Substitutions in an antibody Fv against ribosomal protein uS19

The target was the small ribosomal subunit protein uS19 from Pelobacter propionicus: MARSIKKGPFIDEHLAKKVLAEGPNSKKIIKTWSRRSTITPDFIGLSFAVHNGRKFVPVYVTENMVGHKLGEFSPTRTFHGHAADRKSKAKR

The starting binder was an antibody Fv: VH: QVQLVQSGAEVKKPGASVKVSCKAFGYTFTGYDIHWVRQAPGQGLEWVGWIIPSSGKTNYAQKFQGRVTMTRDTSISTAYMELSRLRSDDTAVYYCARNILGIEALGIWGQGTMVTVSS VL: DIQMTQSPSSVSASVGDRVTIACRASESDIGFLNWYQQRPGKAPQLLIYAVDNLESGVPSRFSGSGSGTDFTLTINSLQPEDFATYYCQQGNQSPSTFGGGTKLEIK

Structure prediction before any mutation:
């Protein structure tokens, strides 16, 4: 479900600035280290390269990702999950 | 189960228009993008465009600019692609497809709609 | 626009063979490089997304690799159901573009 609205979303200031600078038809991939930033509606339709500690992972934002943190979509391992996780796949 | 179900085959004359529907099942329609991709008989895949269902924002390949219109009706979870001023080289199977979470990759495809344009 | 060039356009192989299919992009730093399988008369199906990630339900004999402009789909130990046409595709920018396809035929 949606995150608590009482705390407000955390967004690193540098990331917010980059997002607001993009026009509605931007083709630029926004590089960021900010795994902890919350995805806001301004992110929808933008592509990010989100660093996972090892490499930048490409992330494309759609409406259903709003309220989640960018890092949820830039995992630290990509080689496999538990077999059950692989089969229950909506998130890959 | 997540699926996209398209309208049936169409036969059109040159100069006419066609409107193909793509109904989404099993997920929140406004949560993902819908792409349209076509394939002429014996040929490869050609991207036509996409629509963001929540806003209605679209992006079309230049080849189709001015002839294609993509719309949606969020109340019935349905996307549409209309192609006007049809010509014989528009004969193709037209697919709708949805991206996967967080990735610009097409993970769910409709069954395809054959559009035949002949005199 | 980013052009995607696939090679070879066709390949003949036998059940049990290892096959590689190449895809070259006209621009560097492709992160959303995807691979699709299309069996005759069917819609395409996603195999590999973002270079090297296997889609759910895809057998482990399929793998993707590459970086920059050069990408490869590898199929180890071909099975009868693998005889199909394969497409690469970039999702980095609009318009999204597909490679010309590689038809994999039984020898």
């Amino acid at each position: 479900m949606a995150r608590s609205i009482k705390k407000g979303p955390f967004i690193d200031e540098h990331l917010a600035k980059k997002v607001l600078a993009e026009g509605p038809n931007s083709k630029k991939i926004i590089k960021t280290w900010s795994r902890r930033s919350t995805i806001t509606p301004d992110f929808i339709g933008l592509s990010f390269a989100v660093h996972n500690g090892r490499k930048f992972v490409p992330v494309y934002v759609t409406e259903n990702m709003v309220g989640h943190k960018l890092g949820e979509f830039s995992p630290t391992r990509t080689f496999h999950g538990h077999a059950a996780d692989r089969k229950s796949k909506a998130k890959r | 189960q997540v699926q996209l179900v398209q309208s049936g085959a169409e036969v059109k004359k040159p100069g006419a228009s066609v409107k193909v529907s793509c109904k989404a099942f099993g997920y929140t329609f406004t949560g993902y993008d819908i792409h349209w991709v076509r394939q002429a008989p014996g040929q490869g895949l050609e991207w036509v465009g996409w629509i963001i269902p929540s806003s209605g924002k679209t992006n079309y390949a230049q080849k189709f600019q001015g002839r294609v219109t993509m719309t949606r009706d969020t109340s019935i979870s349905t996307a549409y692609m209309e192609l006007s001023r049809l010509r014989s080289d528009d004969t193709a199977v037209y697919y709708c497809a949805r991206n996967i979470l967080g990735i610009e990759a097409l993970g769910i495809w409709g069954q395809g709609t054959m559009v035949t344009v002949s005199s | 626009d980013i052009q995607m060039t696939q090679s070879p356009s066709s390949v003949s192989a036998s059940v049990g063979d290892r096959v590689t299919i190449a895809c070259r992009a006209s621009e560097s730093d492709i992160g959303f490089l995807n691979w699709y399988q299309q069996r005759p008369g069917k819609a395409p199906q996603l195999l590999i997304y973002a270079v090297d990630n296997l889609e759910s339900g895809v057998p482990s004999r399929f793998s993707g690799s590459g970086s920059g402009t050069d990408f490869t789909l590898t199929i180890n130990s071909l099975q009868p159901e693998d005889f199909a046409t394969y497409y690469c595709q970039q999702g980095n920018q609009s318009p999204s573009t597909f490679g010309g396809g590689t038809k994999l035929e039984i020898k």

All structures and outcomes were computed, and none was measured. Binder residues carry the prefix H: or L: for the heavy or light chain and are numbered sequentially along each chain. Target residues have no prefix.

The site centred on a target strand containing Pro58, Val59 and Tyr60, together with the helical residues Glu63, Asn64, Met65 and Phe73. In the starting design, CDR-H3 met Tyr60, Met65 and Phe73, while CDR-L1 lay against the strand. CDR-H1 reached Tyr60, Thr62 and Asn64, and CDR-H2 hydrogen-bonded to Glu63 and the backbone of Pro24.

The first variant, H:G102W, replaced a CDR-H3 glycine whose backbone hydrogen-bonded to that of Tyr60. It ranked far worse than the start, and no reliable pose emerged. Backbone pairing brings two chains close, which probably left no room for an indole ring.

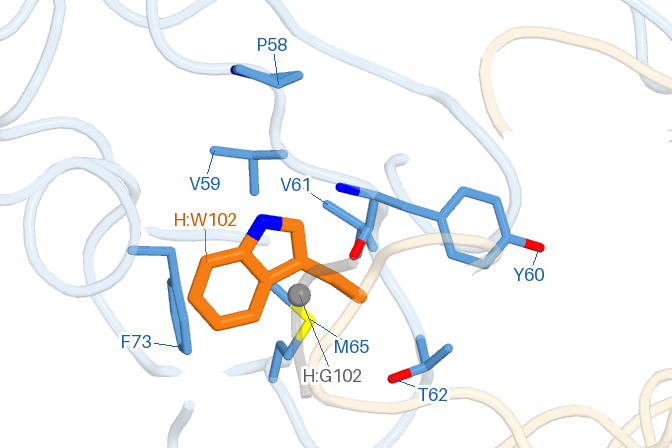
H:G102W laid onto the earlier pose near Val59, Tyr60 and Met65, with the old side chain gray, the new one orange and target residues blue. Throughout, dashed lines are the polar contacts of just the one model drawn; only those that persist from model to model count as bonds in the text.

H:Y32P changed the CDR-H1 tyrosine that lay against Asn64 and hydrogen-bonded to it. This variant was predicted to bind far worse and could not be placed with confidence. Loss of the ring was a likely cause, perhaps compounded by proline's constraint on the backbone.

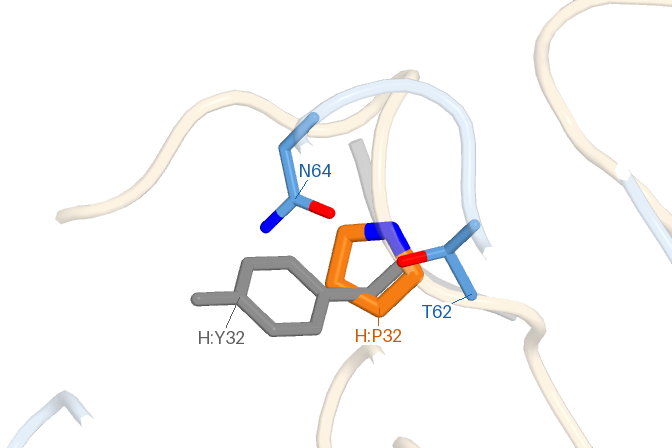
H:Y32P laid onto the earlier pose beside Thr62 and Asn64.

In CDR-L1, L:F32P replaced a phenylalanine that covered Pro58, Val59 and Tyr60. It ranked far worse, so the start remained the best design so far. The modelled pose was uncertain, but proline presumably could not span the same surface and may have distorted the loop.

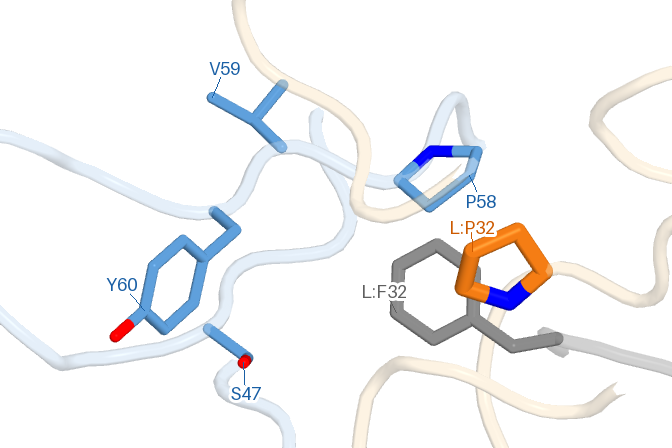
L:F32P with Ser47, Pro58, Val59 and Tyr60.

L:G31M altered the neighbouring glycine, which only grazed Pro58. The variant ranked far better and became the best design so far. Methionine lay against Ile29, Ala49, Phe56 and Pro58, suggesting that it buried a hydrophobic patch that glycine had left uncovered.

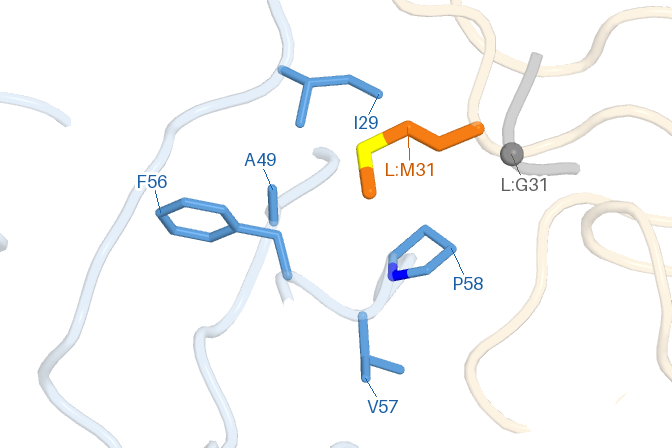
L:G31M among Ile29, Ala49, Phe56 and Pro58.

On that background, H:G31A added a methyl group to a CDR-H1 glycine whose backbone hydrogen-bonded to Thr62 and Asn64. Predicted binding was worse, and the glycine was retained. Alanine kept the bond to Thr62 but merely rested against Asn64, while H:Tyr32 lost its packing there. The methyl probably disturbed the close fit around Asn64.

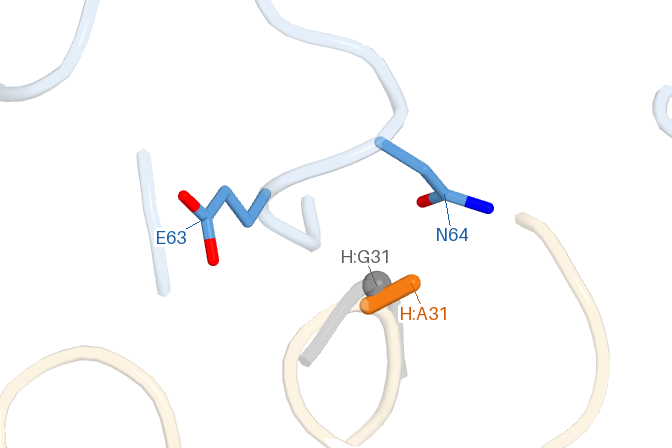
H:G31A beside Glu63 and Asn64.

L:Y49V shortened a framework tyrosine that leaned on Phe79. It ranked worse and was set aside. Valine made no consistent target contact, and the pose shifted, bringing L:Phe32 against Ser47. That gain apparently did not make up for the lost contact between aromatic rings.

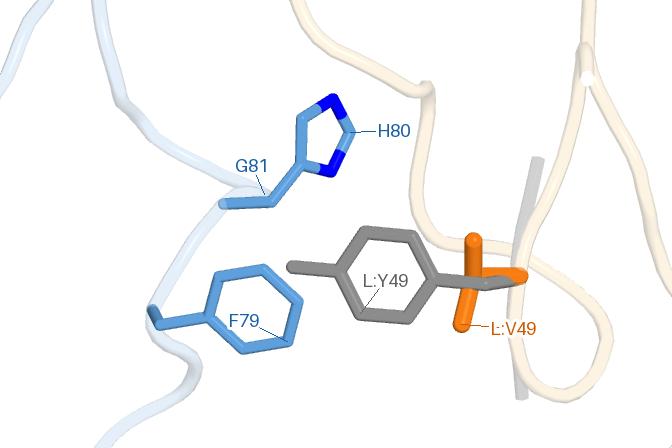
L:Y49V near Phe79, His80 and Gly81.

H:G102E put glutamate in place of the glycine paired with the Tyr60 backbone. The variant was predicted to bind far worse and yielded no dependable pose. Tryptophan and glutamate differ greatly in chemistry, so their shared outcome suggested a lack of space or a backbone shape that favored glycine.

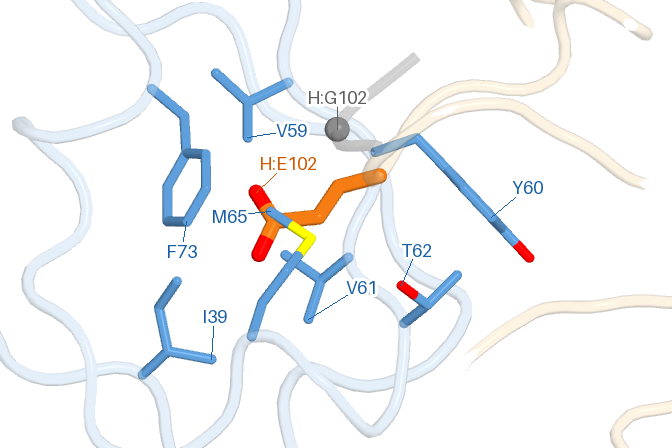
H:G102E laid onto the earlier pose near Tyr60, Met65 and Phe73.

H:Y32G removed the side chain that supplied both packing and a hydrogen bond to Asn64. It ranked far worse, and its position on the target was uncertain. Since flexible glycine and rigid proline had both fared badly, the missing tyrosine side chain seemed the common cause.

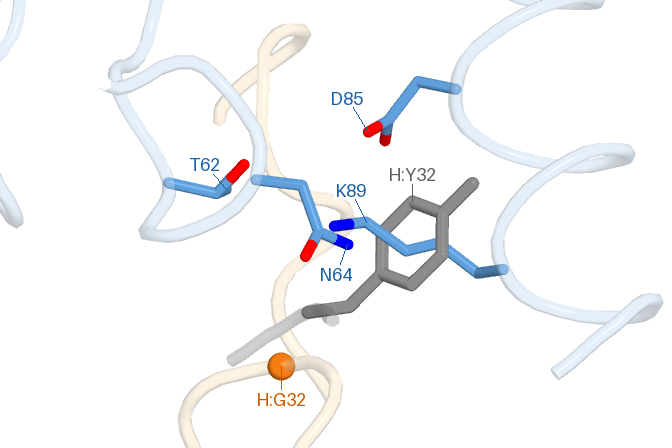
H:Y32G with Thr62, Asn64, Asp85 and Lys89.

H:Y32F took only the hydroxyl from the same tyrosine beside Asn64. Predicted binding was about the same, and tyrosine stayed in the design. Phenylalanine lost the hydrogen bond but still lay against Asn64, which implied that the ring supplied most of this position's value.

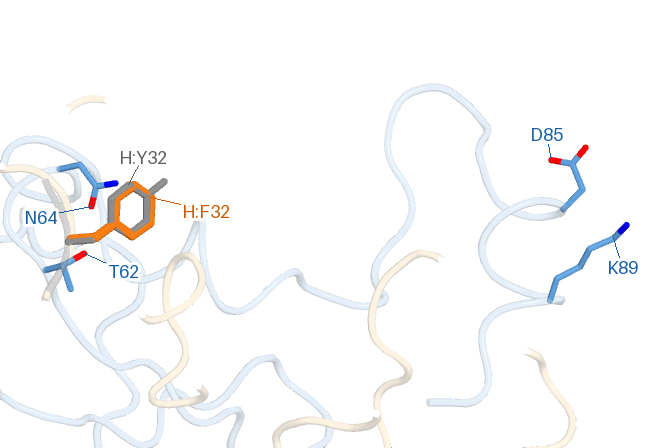
H:Y32F with Thr62, Asn64, Asp85 and Lys89.

In CDR-H3, H:E104T replaced a glutamate that rested on Tyr60. This variant ranked better, and the substitution was carried forward with L:G31M. Threonine kept the Tyr60 contact, while the pose shifted and L:Phe32 gained packing against Ser47. A shorter, uncharged side chain may have been easier to bury beside the ring. The Ser47 contact alone was a doubtful explanation, since it had also appeared with L:Y49V.

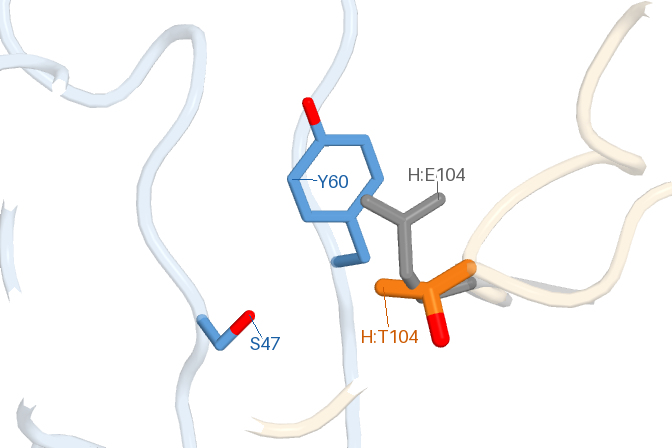
H:E104T near Ser47 and Tyr60.

H:G31A was then tried in the design containing H:Thr104, where the glycine backbone still bonded to Thr62 and Asn64. It ranked worse and was not kept. As before, alanine traded hydrogen bonding to Asn64 for packing, and H:Tyr32 lost its own packing on that residue. The repetition pointed to a local cost that the shifted pose had not relieved.

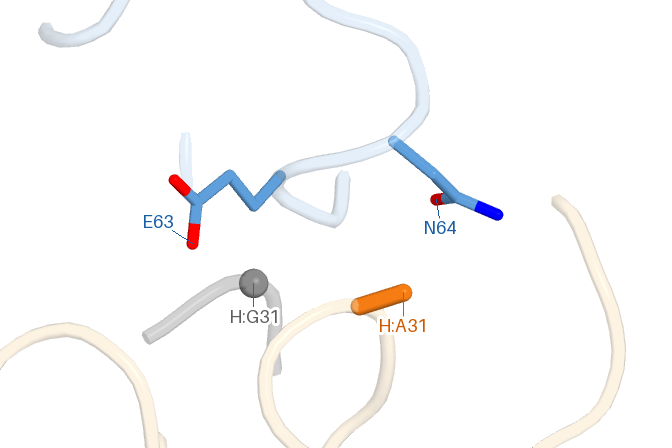
H:G31A in the H:Thr104 background, beside Glu63 and Asn64.

H:I103Q exchanged a CDR-H3 isoleucine that made only glancing contact with Pro58 and Tyr60. The variant was predicted to bind better and became the best design so far. Glutamine formed a hydrogen bond to the backbone of Pro58. Its amide probably satisfied a carbonyl along the strand, something a hydrocarbon side chain cannot do.

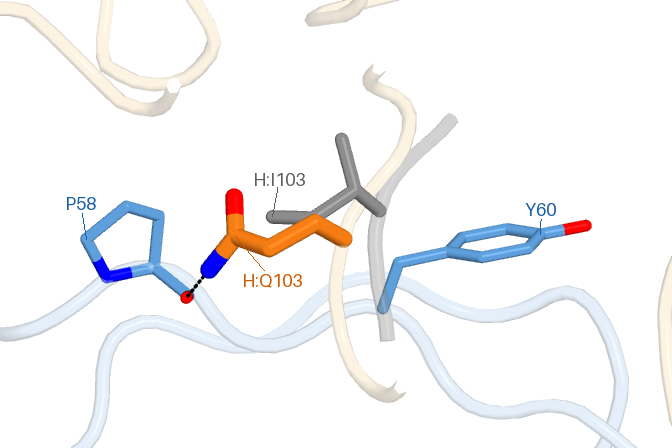
H:I103Q beside Pro58 and Tyr60.

In CDR-L3, L:S94A removed the hydroxyl of a serine that scarcely reached Lys27. The ranking was essentially unchanged, and serine was retained. Alanine's backbone hydrogen-bonded to Lys27, but the contacts did not explain why this brought no gain.

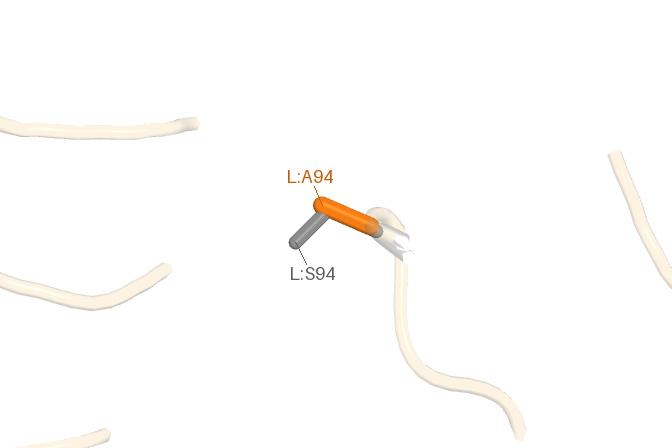
L:S94A, with no target residue close enough to be drawn.

H:T30V swapped a CDR-H1 threonine that brushed Glu63 for a nonpolar residue of similar shape. It ranked about level with the best design so far and was not adopted. Valine touched Glu63 just as lightly, so the position probably lay too far toward the rim for the change to matter.

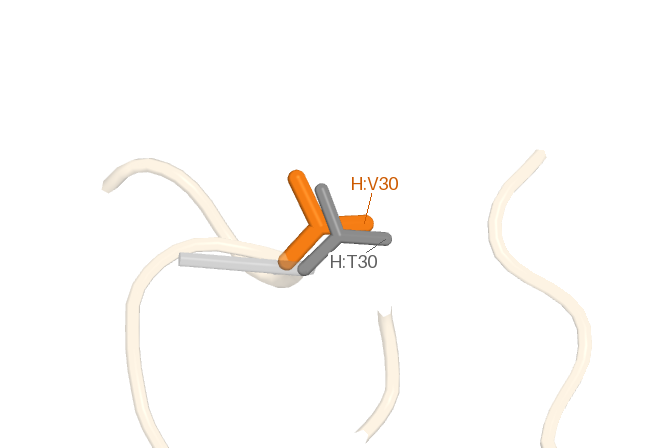
H:T30V, with no target residue near enough to be shown.

L:F32T replaced the CDR-L1 ring that by then covered Ile29, Ser47, Pro58, Val59 and Tyr60. The variant was predicted to bind worse, and phenylalanine stayed. Threonine held only Pro58, the pose shifted, and L:Met31 lost its packing against Ile29. The ring thus seemed both to cover the strand and to help seat its neighbour. The heavier penalty seen earlier with proline may have reflected backbone strain or the different background.

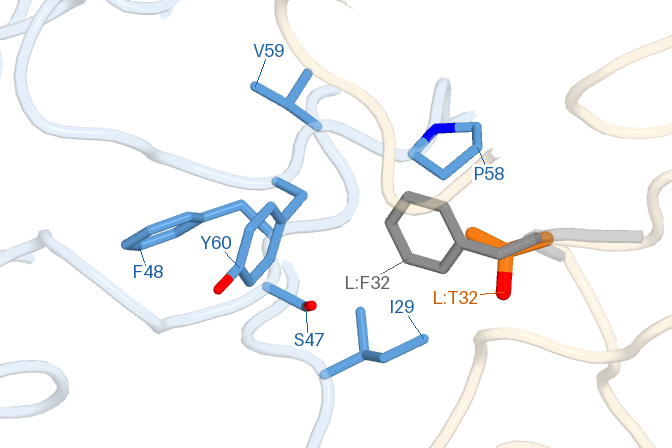
L:F32T with Ile29, Ser47, Pro58, Val59 and Tyr60.

L:N92Y enlarged a CDR-L3 asparagine that sat against Ile29. It ranked worse and was dropped. Tyrosine nevertheless kept that packing and added hydrogen bonds to the backbones of Lys27 and Ile29, so the contacts did not account for the outcome.

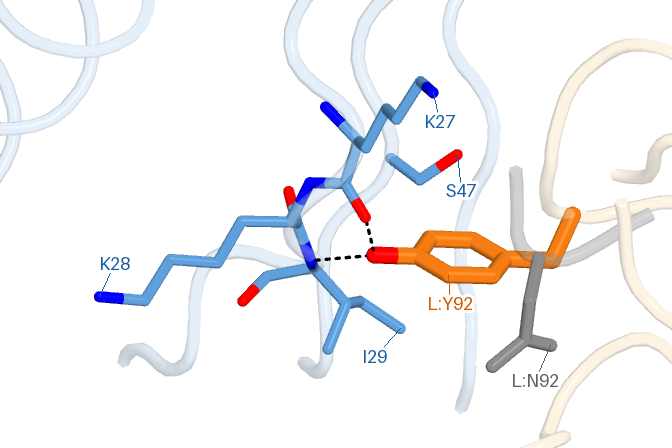
L:N92Y near Lys27, Lys28, Ile29 and Ser47.

L:M31L put a branched side chain in place of the methionine spanning Ile29, Ala49, Phe56 and Pro58. Predicted binding hardly changed, and methionine was kept. Leucine packed only against Ile29 and Pro58, suggesting that hydrophobic cover of these residues provided much of the advantage over glycine.

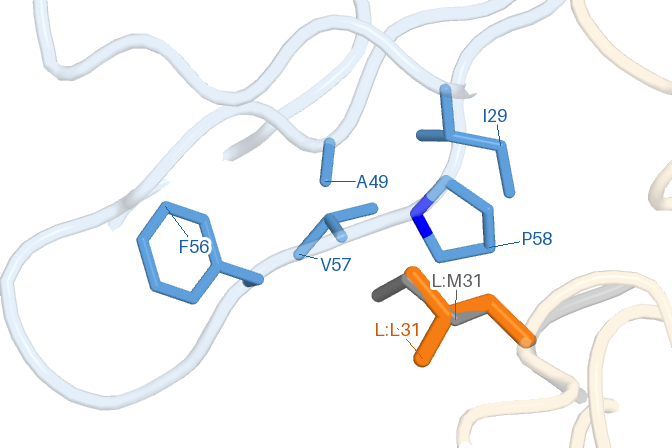
L:M31L among Ile29, Ala49, Phe56 and Pro58.

The best design overall combined L:G31M, H:E104T and H:I103Q. It ranked far better than the start, and its interface was predicted with confidence.

Its sequence was: VH: QVQLVQSGAEVKKPGASVKVSCKAFGYTFTGYDIHWVRQAPGQGLEWVGWIIPSSGKTNYAQKFQGRVTMTRDTSISTAYMELSRLRSDDTAVYYCARNILGQTALGIWGQGTMVTVSS VL: DIQMTQSPSSVSASVGDRVTIACRASESDIMFLNWYQQRPGKAPQLLIYAVDNLESGVPSRFSGSGSGTDFTLTINSLQPEDFATYYCQQGNQSPSTFGGGTKLEIK

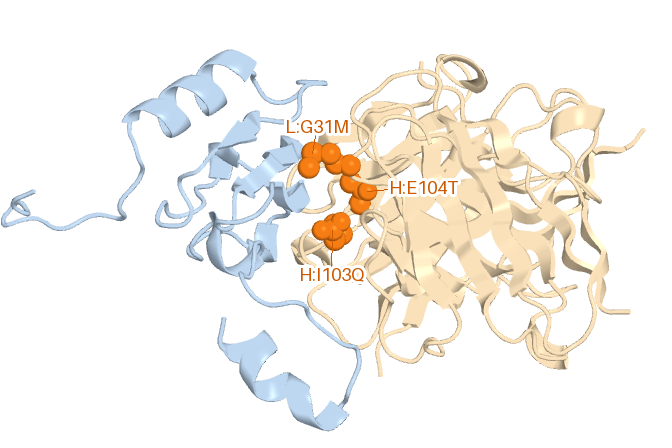
The whole final complex, with the target pale blue, the binder pale orange and the side chains of L:Met31, H:Gln103 and H:Thr104 as orange spheres.

The predictions favored a binder that met the strand from Pro58 to Tyr60 with both hydrogen bonds and nonpolar cover. In CDR-H3, this meant H:Gly102 for close backbone pairing with Tyr60, a hydrogen-bond donor such as H:Gln103 for the Pro58 backbone, and the small, neutral H:Thr104 against Tyr60. In CDR-L1, it meant methionine or leucine at L:31 over Ile29 and Pro58, next to the broad ring of L:Phe32. Around Asn64, the preference was for H:Gly31 and an aromatic ring at H:32, with or without a hydroxyl. H:Leu101 against Met65 and Phe73, and H:Asp33 against Tyr60, also belonged to the modelled interface but were never varied.

The predictions disfavored adding side chains to H:Gly31 or H:Gly102, removing the rings of H:Tyr32, L:Phe32 or L:Tyr49, and enlarging L:Asn92 to tyrosine. Small changes at the peripheral H:Thr30 and L:Ser94 were tolerated but offered no predicted advantage.